User: The target is a chitin-binding type-2 domain-containing protein, and the site spans several of its strands and neighbouring loops. The binder is a nanobody.

Target sequence: MFVLFSCSASDFVCPEEDIAETQCLGPKDCLYPNPQDCNSYIQCTVNADQVTGTPVVMPCQPNNPPLQWNDDTKECDYPENSTCPTGKESNIGS

Starting nanobody: QVQLQESGGGLVQAGGSLRLSCAASGSIDDDDNAGWYRQAPGKQREFVAISNDDLTEYAGSVKGRFTISRDNAKNTVYLQMNSLEPEDTAVYYCNVRDSLVNYWGQGTQVTVSA

Modelled complex:
Amino acid sequence: MFVLFSCSASDFVCPEEDIAETQCLGPKDCLYPNPQDCNSYIQCTVNADQVTGTPVVMPCQPNNPPLQWNDDTKECDYPENSTCPTGKESNIGS
Amino acid sequence: QVQLQESGGGLVQAGGSLRLSCAASGSIDDDDNAGWYRQAPGKQREFVAISNDDLTEYAGSVKGRFTISRDNAKNTVYLQMNSLEPEDTAVYYCNVRDSLVNYWGQGTQVTVSA
């Protein structure tokens, strides 16, 4: 038997400071790690009030091997270059 | 500046098919990531499909039933939806992301009746 814990973006609160500063207009604005899935990231979309945002889980672009989020560069990258906690495990090597 | 407009939504019976279109007002590059997302009432927007010039991925719940495609000559992204189920009922949004700007459409309603 397995237990699937689905963690949606509904738990994420879009930082209003980032929305106020950028309005999420730049290509790397309002992008955040998804702690539940290294092969995705969270993008906030600005709501009609122009103050709050709605999080959307965004998959990394298709690739073989599957890519993982790098929050330092705000891009998906190979697992050895990711900032996701599972991408930093000691068995990846250095 | 690029604007996206979805069309092709509507009411369809379960088991039916629809083809959504997403017309861009500007050029879409082959290596841009084009995708479709959907939002059912009371739920958050969720991933449906994404593609670039190399690969395509689908959400597990639509894999085998939906096909994303694009026609760069027409600056249009498509979503062919077959074997529709009531659970596919949602507003469908087109998304295109290039290196500089992230674009979303306003959405098109798809309603699948039992």

How should I read the results?

Expert: Every structure and outcome here comes from a model's prediction, not from an experiment. Numbering runs sequentially along each chain, without an antibody scheme. Each candidate mutates the running best nanobody and is compared with it. Initially that is the starting design, which has no reliable pose on the target.

User: True or false: Ile50Leu/Leu100Ser strengthens binding.

Expert: False; predicted binding gets weaker. The mutations reshape a hydrophobic side chain in CDR2 and make one in CDR3 polar, but neither design docks convincingly enough to show why.

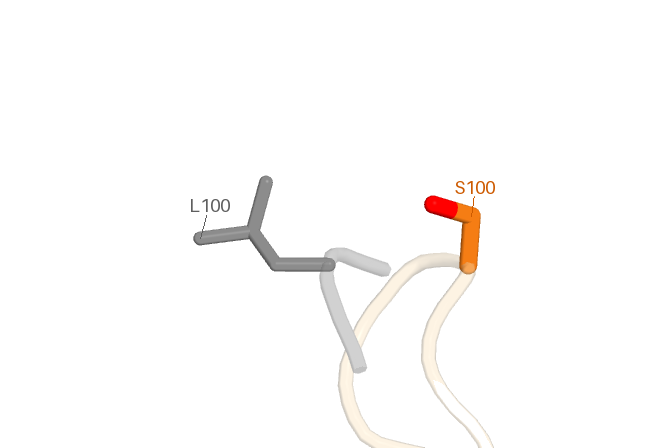
Leu100Ser, old binder overlaid on the new pose, with the old side chain gray, the new orange, and no target residue (blue elsewhere) within range. The close-ups each come from a single predicted structure, whose polar contacts are dashed; some don't hold up in repeat predictions, and the text doesn't count them.

User: Would Ile50Phe/Asn52Leu be a gain or a loss?

Expert: A predicted loss. CDR2 gains hydrophobic bulk, yet the nanobody's placement stays uncertain.

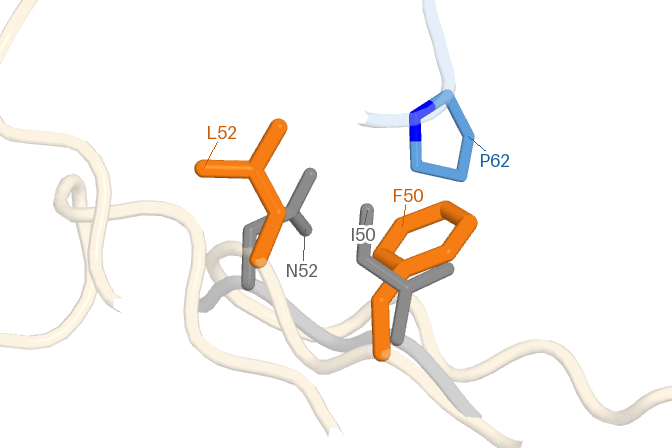
Ile50Phe/Asn52Leu near target Pro62, old binder overlaid on the new pose.

User: Would Asn52Trp/Leu55Tyr/Glu57Asn/Ser99Gly leave binding unaffected?

Expert: No, binding is expected to drop. With added aromatics and one less negative charge in CDR2, there is still no dependable pose to interpret.

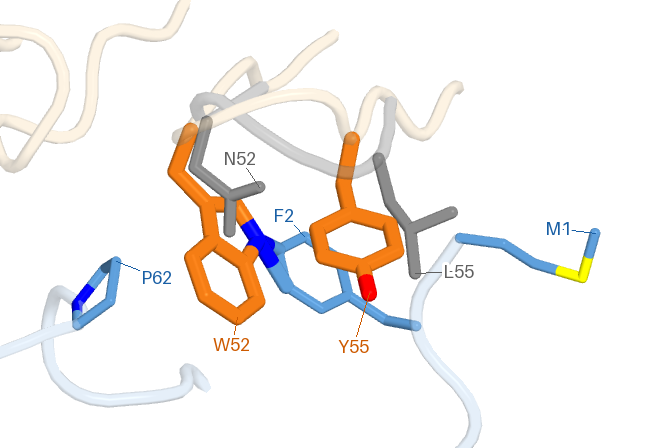
Asn52Trp/Leu55Tyr with target Met1, Phe2 and Pro62, old binder overlaid on the new pose.

User: True or false: Leu55Tyr/Arg97Phe improves binding.

Expert: False; modelled binding weakens. Aromatic rings replace an aliphatic side chain and a positive one without settling the nanobody anywhere.

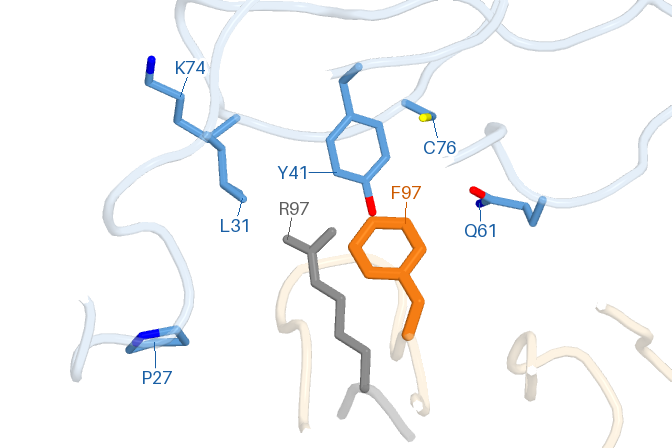
Arg97Phe among target Pro27, Leu31, Tyr41 and Lys74.

User: Is Leu100Met a gain or a loss?

Expert: A computed loss. Methionine is more flexible than leucine, but the pose remains too uncertain to supply a cause.

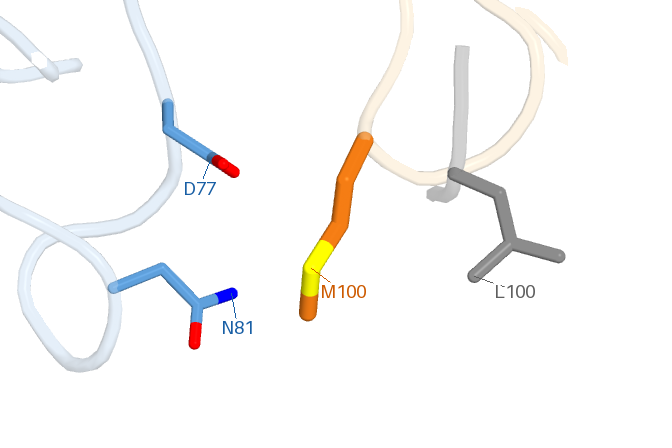
Leu100Met near target Asp77 and Asn81, old binder overlaid on the new pose.

User: Is it true that Asn52His/Ser99Asp leaves binding unaffected?

Expert: No, predicted binding rises greatly, making this the running best. A defined pose appears, with binder His52 against target Gln61 and Pro62. A compact, polar ring plausibly suits that amide and proline. Binder Asp99 sits near target Glu75, normally an unfavorable pairing of like charges. The mutations arrive together, so neither gets sole credit.

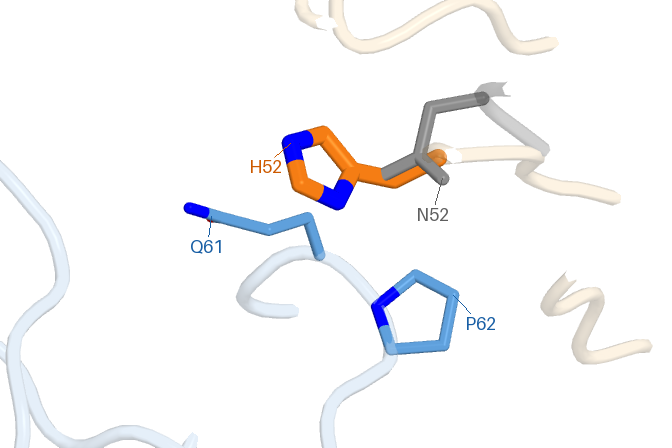
Asn52His beside target Gln61 and Pro62.

User: True or false: Glu57Asn/Asp99Gly strengthens binding.

Expert: False; predicted binding is essentially unchanged, so neither is kept. Binder Gly99 removes the like-charge pairing and just grazes target Lys28 and Glu75, while position 57 brushes target Pro62 as before. Perhaps the repulsion costs little, or glycine's flexibility offsets the relief.

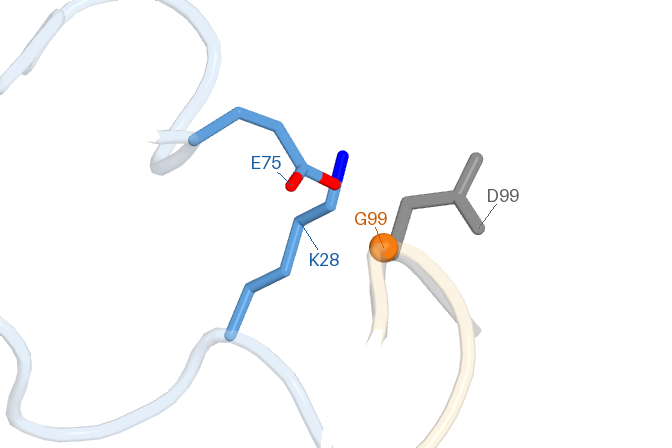
Asp99Gly near target Lys28 and Glu75.

User: Would Arg97Glu/Asp98Gly/Asp99Tyr/Asn102Ser be a gain or a loss?

Expert: A large predicted loss. In CDR3, Arg97 forms a salt bridge with target Glu75 and hydrogen bonds to the target backbone at Pro27 and Lys74; Glu97 instead bonds to target Tyr41. Binder Asn102 rests on target Pro27 and hydrogen-bonds to Gln43, both of which the shorter serine scarcely reaches. Binder positions 98 and 99 end up without stable contacts. The lost interactions probably matter, though their shares are unclear.

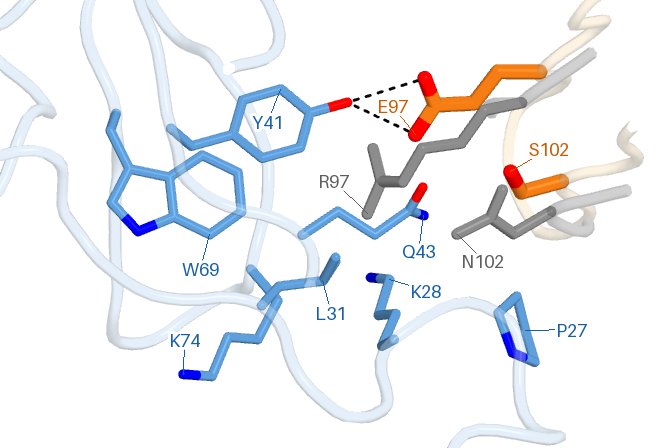
Arg97Glu/Asn102Ser among target Pro27, Tyr41, Gln43 and Lys74.

User: Would Asp54Glu leave binding unaffected?

Expert: Yes, essentially, in the prediction, and it is not kept. Neither acid at this CDR2 position engages the target. Binder Arg97 loses its hydrogen bond to target Pro27, suggesting that bond is dispensable.

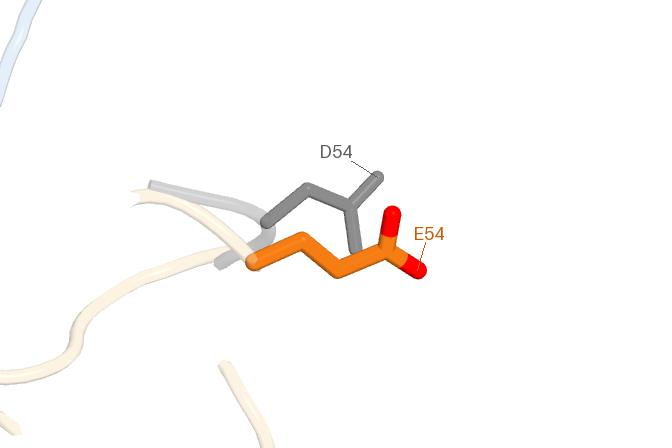
Asp54Glu, with no target residue near enough to draw.

User: True or false: Glu57Asn alone strengthens binding.

Expert: True, modelled binding improves, and this becomes the running best. Both side chains only skim target Pro62, so contacts do not explain the gain. Shedding negative charge in CDR2 might help against an acidic target, though the same mutation shows no benefit alongside Asp99Gly.

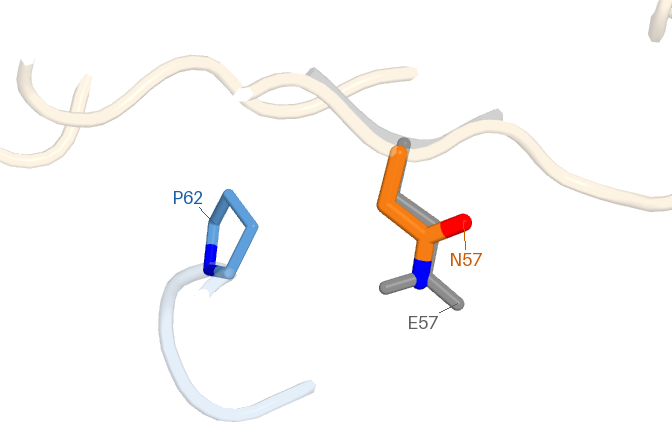
Glu57Asn beside target Pro62.

User: Is Asn33Ser/Leu55Phe/Asp98Glu/Leu100Thr a gain or a loss?

Expert: A large computed loss, and the pose becomes unreliable. In the running best, CDR1's Asn33 lies against target Gln61, and binder Leu55 against target Pro62 and Asn63; the other two positions make only glancing contact. Shortening one packed side chain while enlarging another may spoil the fit to that loop.

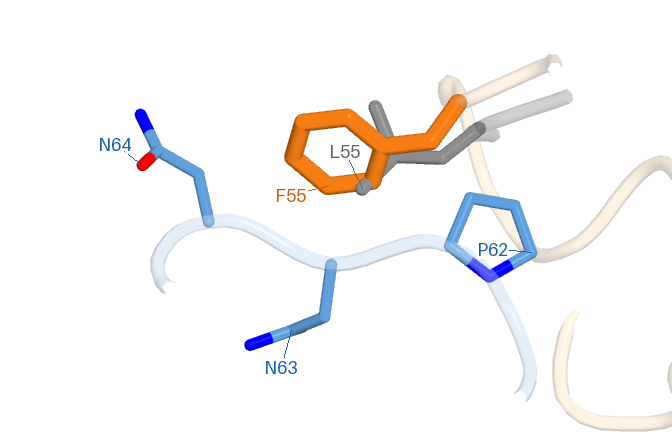
Leu55Phe near target Pro62, Asn63 and Asn64.

User: Is it true that Asn102His leaves binding unaffected?

Expert: No, predicted binding drops. Histidine touches target Gln43 but gives up asparagine's hydrogen bond to it and the packing on target Pro27, a likely cost. Elsewhere, binder Asn33 gains a hydrogen bond to target Gln61, and binder Arg97 loses its bond to target Pro27.

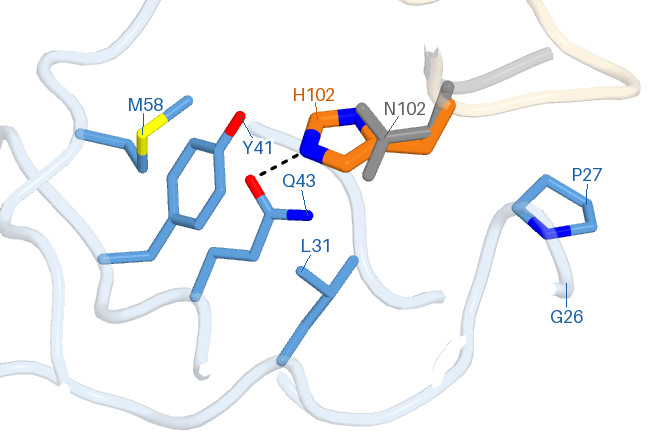
Asn102His among target Pro27, Tyr41 and Gln43.

User: True or false: Leu100Ser/Asn102His strengthens binding.

Expert: False; computed binding gets weaker. Binder Ser100, like the leucine, hardly meets the target. Binder His102 lies against target Tyr41 and Gln43, and both it and binder Arg97 hydrogen-bond to that tyrosine. This apparently fails to repay the losses, which include the old Asn102 interactions and binder Ile50's contact with target Gln61.

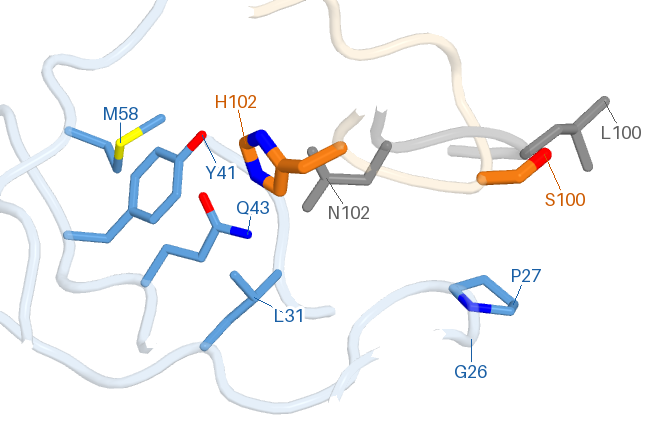
Leu100Ser/Asn102His with target Pro27, Tyr41 and Gln43.

User: Would Asn33Thr/Ala34Val be a gain or a loss?

Expert: Neither, by prediction, so the running best stands. In CDR1, threonine takes over asparagine's packing against target Gln61, and position 34 has no lasting contact either way. Binder Ile50 loses contact with target Gln61 at no evident cost.

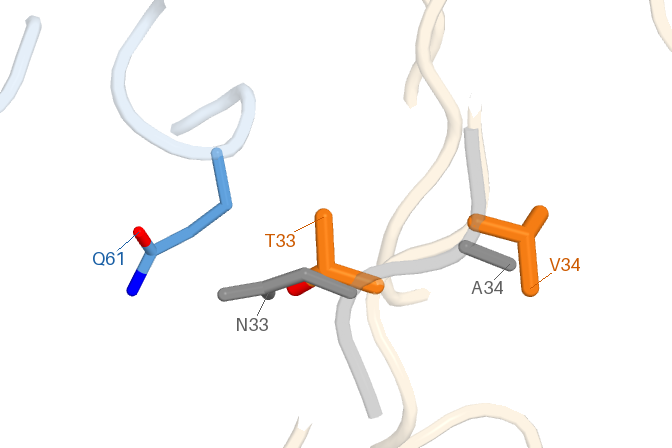
Asn33Thr/Ala34Val beside target Gln61.

User: Would His52Phe leave binding unaffected?

Expert: No, predicted binding falls sharply. Phenylalanine still meets target Gln61 and Pro62, and the contact lost, binder Ile50 with target Gln61, seems expendable, so contacts alone do not explain the fall. Histidine's smaller size or polarity may suit this loop better than a benzene ring.

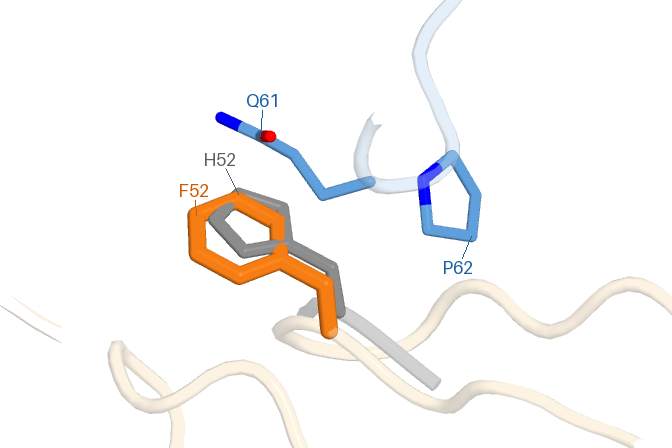
His52Phe beside target Gln61 and Pro62.

User: True or false: Ile50Gly/Leu55Lys/Asn95Gln/Val101Leu improves binding.

Expert: False; modelled binding is far weaker, with no trustworthy pose. Binder Ile50 and Leu55 both sit against target Pro62 in the running best. Removing one side chain and charging the other plausibly strips that proline's nonpolar cover, though enlarging the lightly touching CDR3 residues could also contribute.

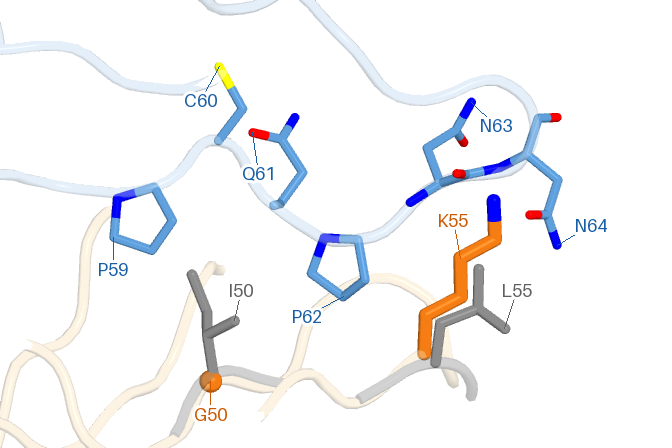
Ile50Gly/Leu55Lys along target Pro59 to Asn64, with the candidate overlaid on the earlier pose.

User: Is Asn33Thr/Arg97Glu/Asp98Lys/Asn102His a gain or a loss?

Expert: A predicted gain, and the new running best. Binder Glu97 gives up arginine's salt bridge and hydrogen bonds, Thr33 only grazes target Gln61, and binder Lys98 has no steady partner. However, binder His102 trades asparagine's interactions for packing on target Tyr41 and Gln43 and a hydrogen bond to the tyrosine. The binder's unchanged Leu100 now settles onto target Pro27 and Lys28, with a backbone-to-backbone hydrogen bond to the latter.

CDR3 seems to reseat as a unit. Asn102His is unfavorable alone, and Arg97Glu appears in an earlier losing set, so the benefit probably depends on the combination.

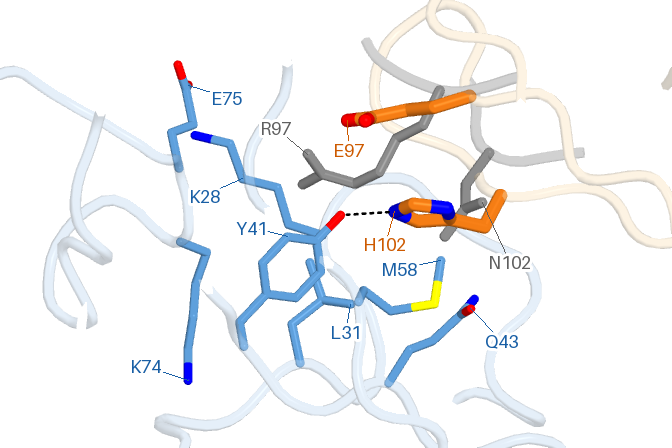
Arg97Glu/Asn102His among target Lys28, Tyr41, Gln43, Lys74 and Glu75.

User: Is it true that Ile50Gln/His52Leu/Tyr58Met/Leu100Phe leaves binding unaffected?

Expert: Yes, predicted binding is about the same, so these are not kept. Binder Gln50 and Leu52 both lie against target Gln61 and Pro62, and binder position 58 stays unengaged. Binder Phe100 preserves leucine's packing and backbone bond. Histidine at 52 is therefore replaceable in this company, perhaps because leucine adapts to the space better than phenylalanine.

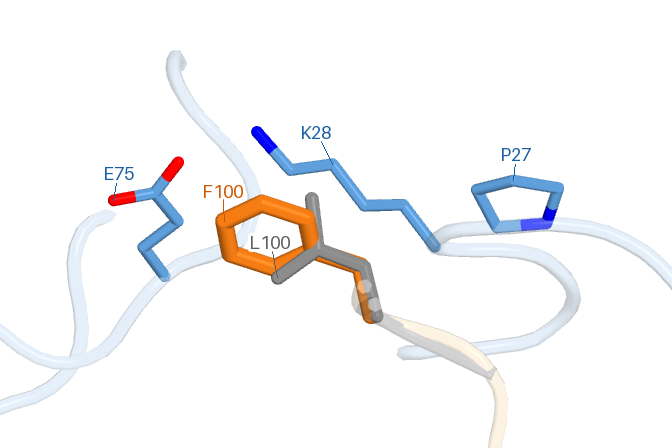
Leu100Phe against target Pro27, Lys28 and Glu75.

User: Which design is best overall?

Expert: The one carrying Asn33Thr/Asn52His/Glu57Asn/Arg97Glu/Asp98Lys/Ser99Asp/Asn102His. It is predicted to bind far better than the start, with a confidently modelled interface.

Its sequence: QVQLQESGGGLVQAGGSLRLSCAASGSIDDDDTAGWYRQAPGKQREFVAISHDDLTNYAGSVKGRFTISRDNAKNTVYLQMNSLEPEDTAVYYCNVEKDLVHYWGQGTQVTVSA

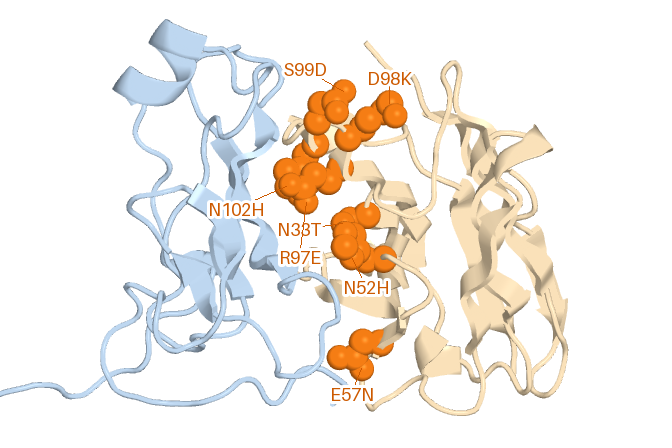
The whole final complex, target pale blue and binder pale orange, with side chains that differ from the start as orange spheres.

User: What does this target want from a binder?

Expert: The predictions favor covering the target's Gln61 to Asn63 loop with medium-sized CDR2 side chains: Ile50, His52 and Leu55, with neutral Asn57 nearby. In CDR3, they favor hydrophobic residues at 100 and 101 against target Gly26 to Lys28, including the backbone bond from position 100. Binder position 102 does best as a hydrogen-bonding partner: asparagine to target Gln43 or, with the accompanying mutations, histidine to target Tyr41.

The unchanged framework completes the interface. Its aromatic Tyr37 and Phe47 meet target Pro59, its Trp104 covers target Thr45, Val56 and Met58 while bonding to Gln43, and its Gln44 and Arg45 reach target Ser10 and Val56, respectively.

The predictions disfavor phenylalanine at binder position 52 and histidine at 102 on its own. Candidates that replace Leu55 or put a small polar residue at 100 also fare poorly, although always alongside other mutations. CDR3 mutations are best judged together, since one that costs predicted binding alone can belong to a favorable set.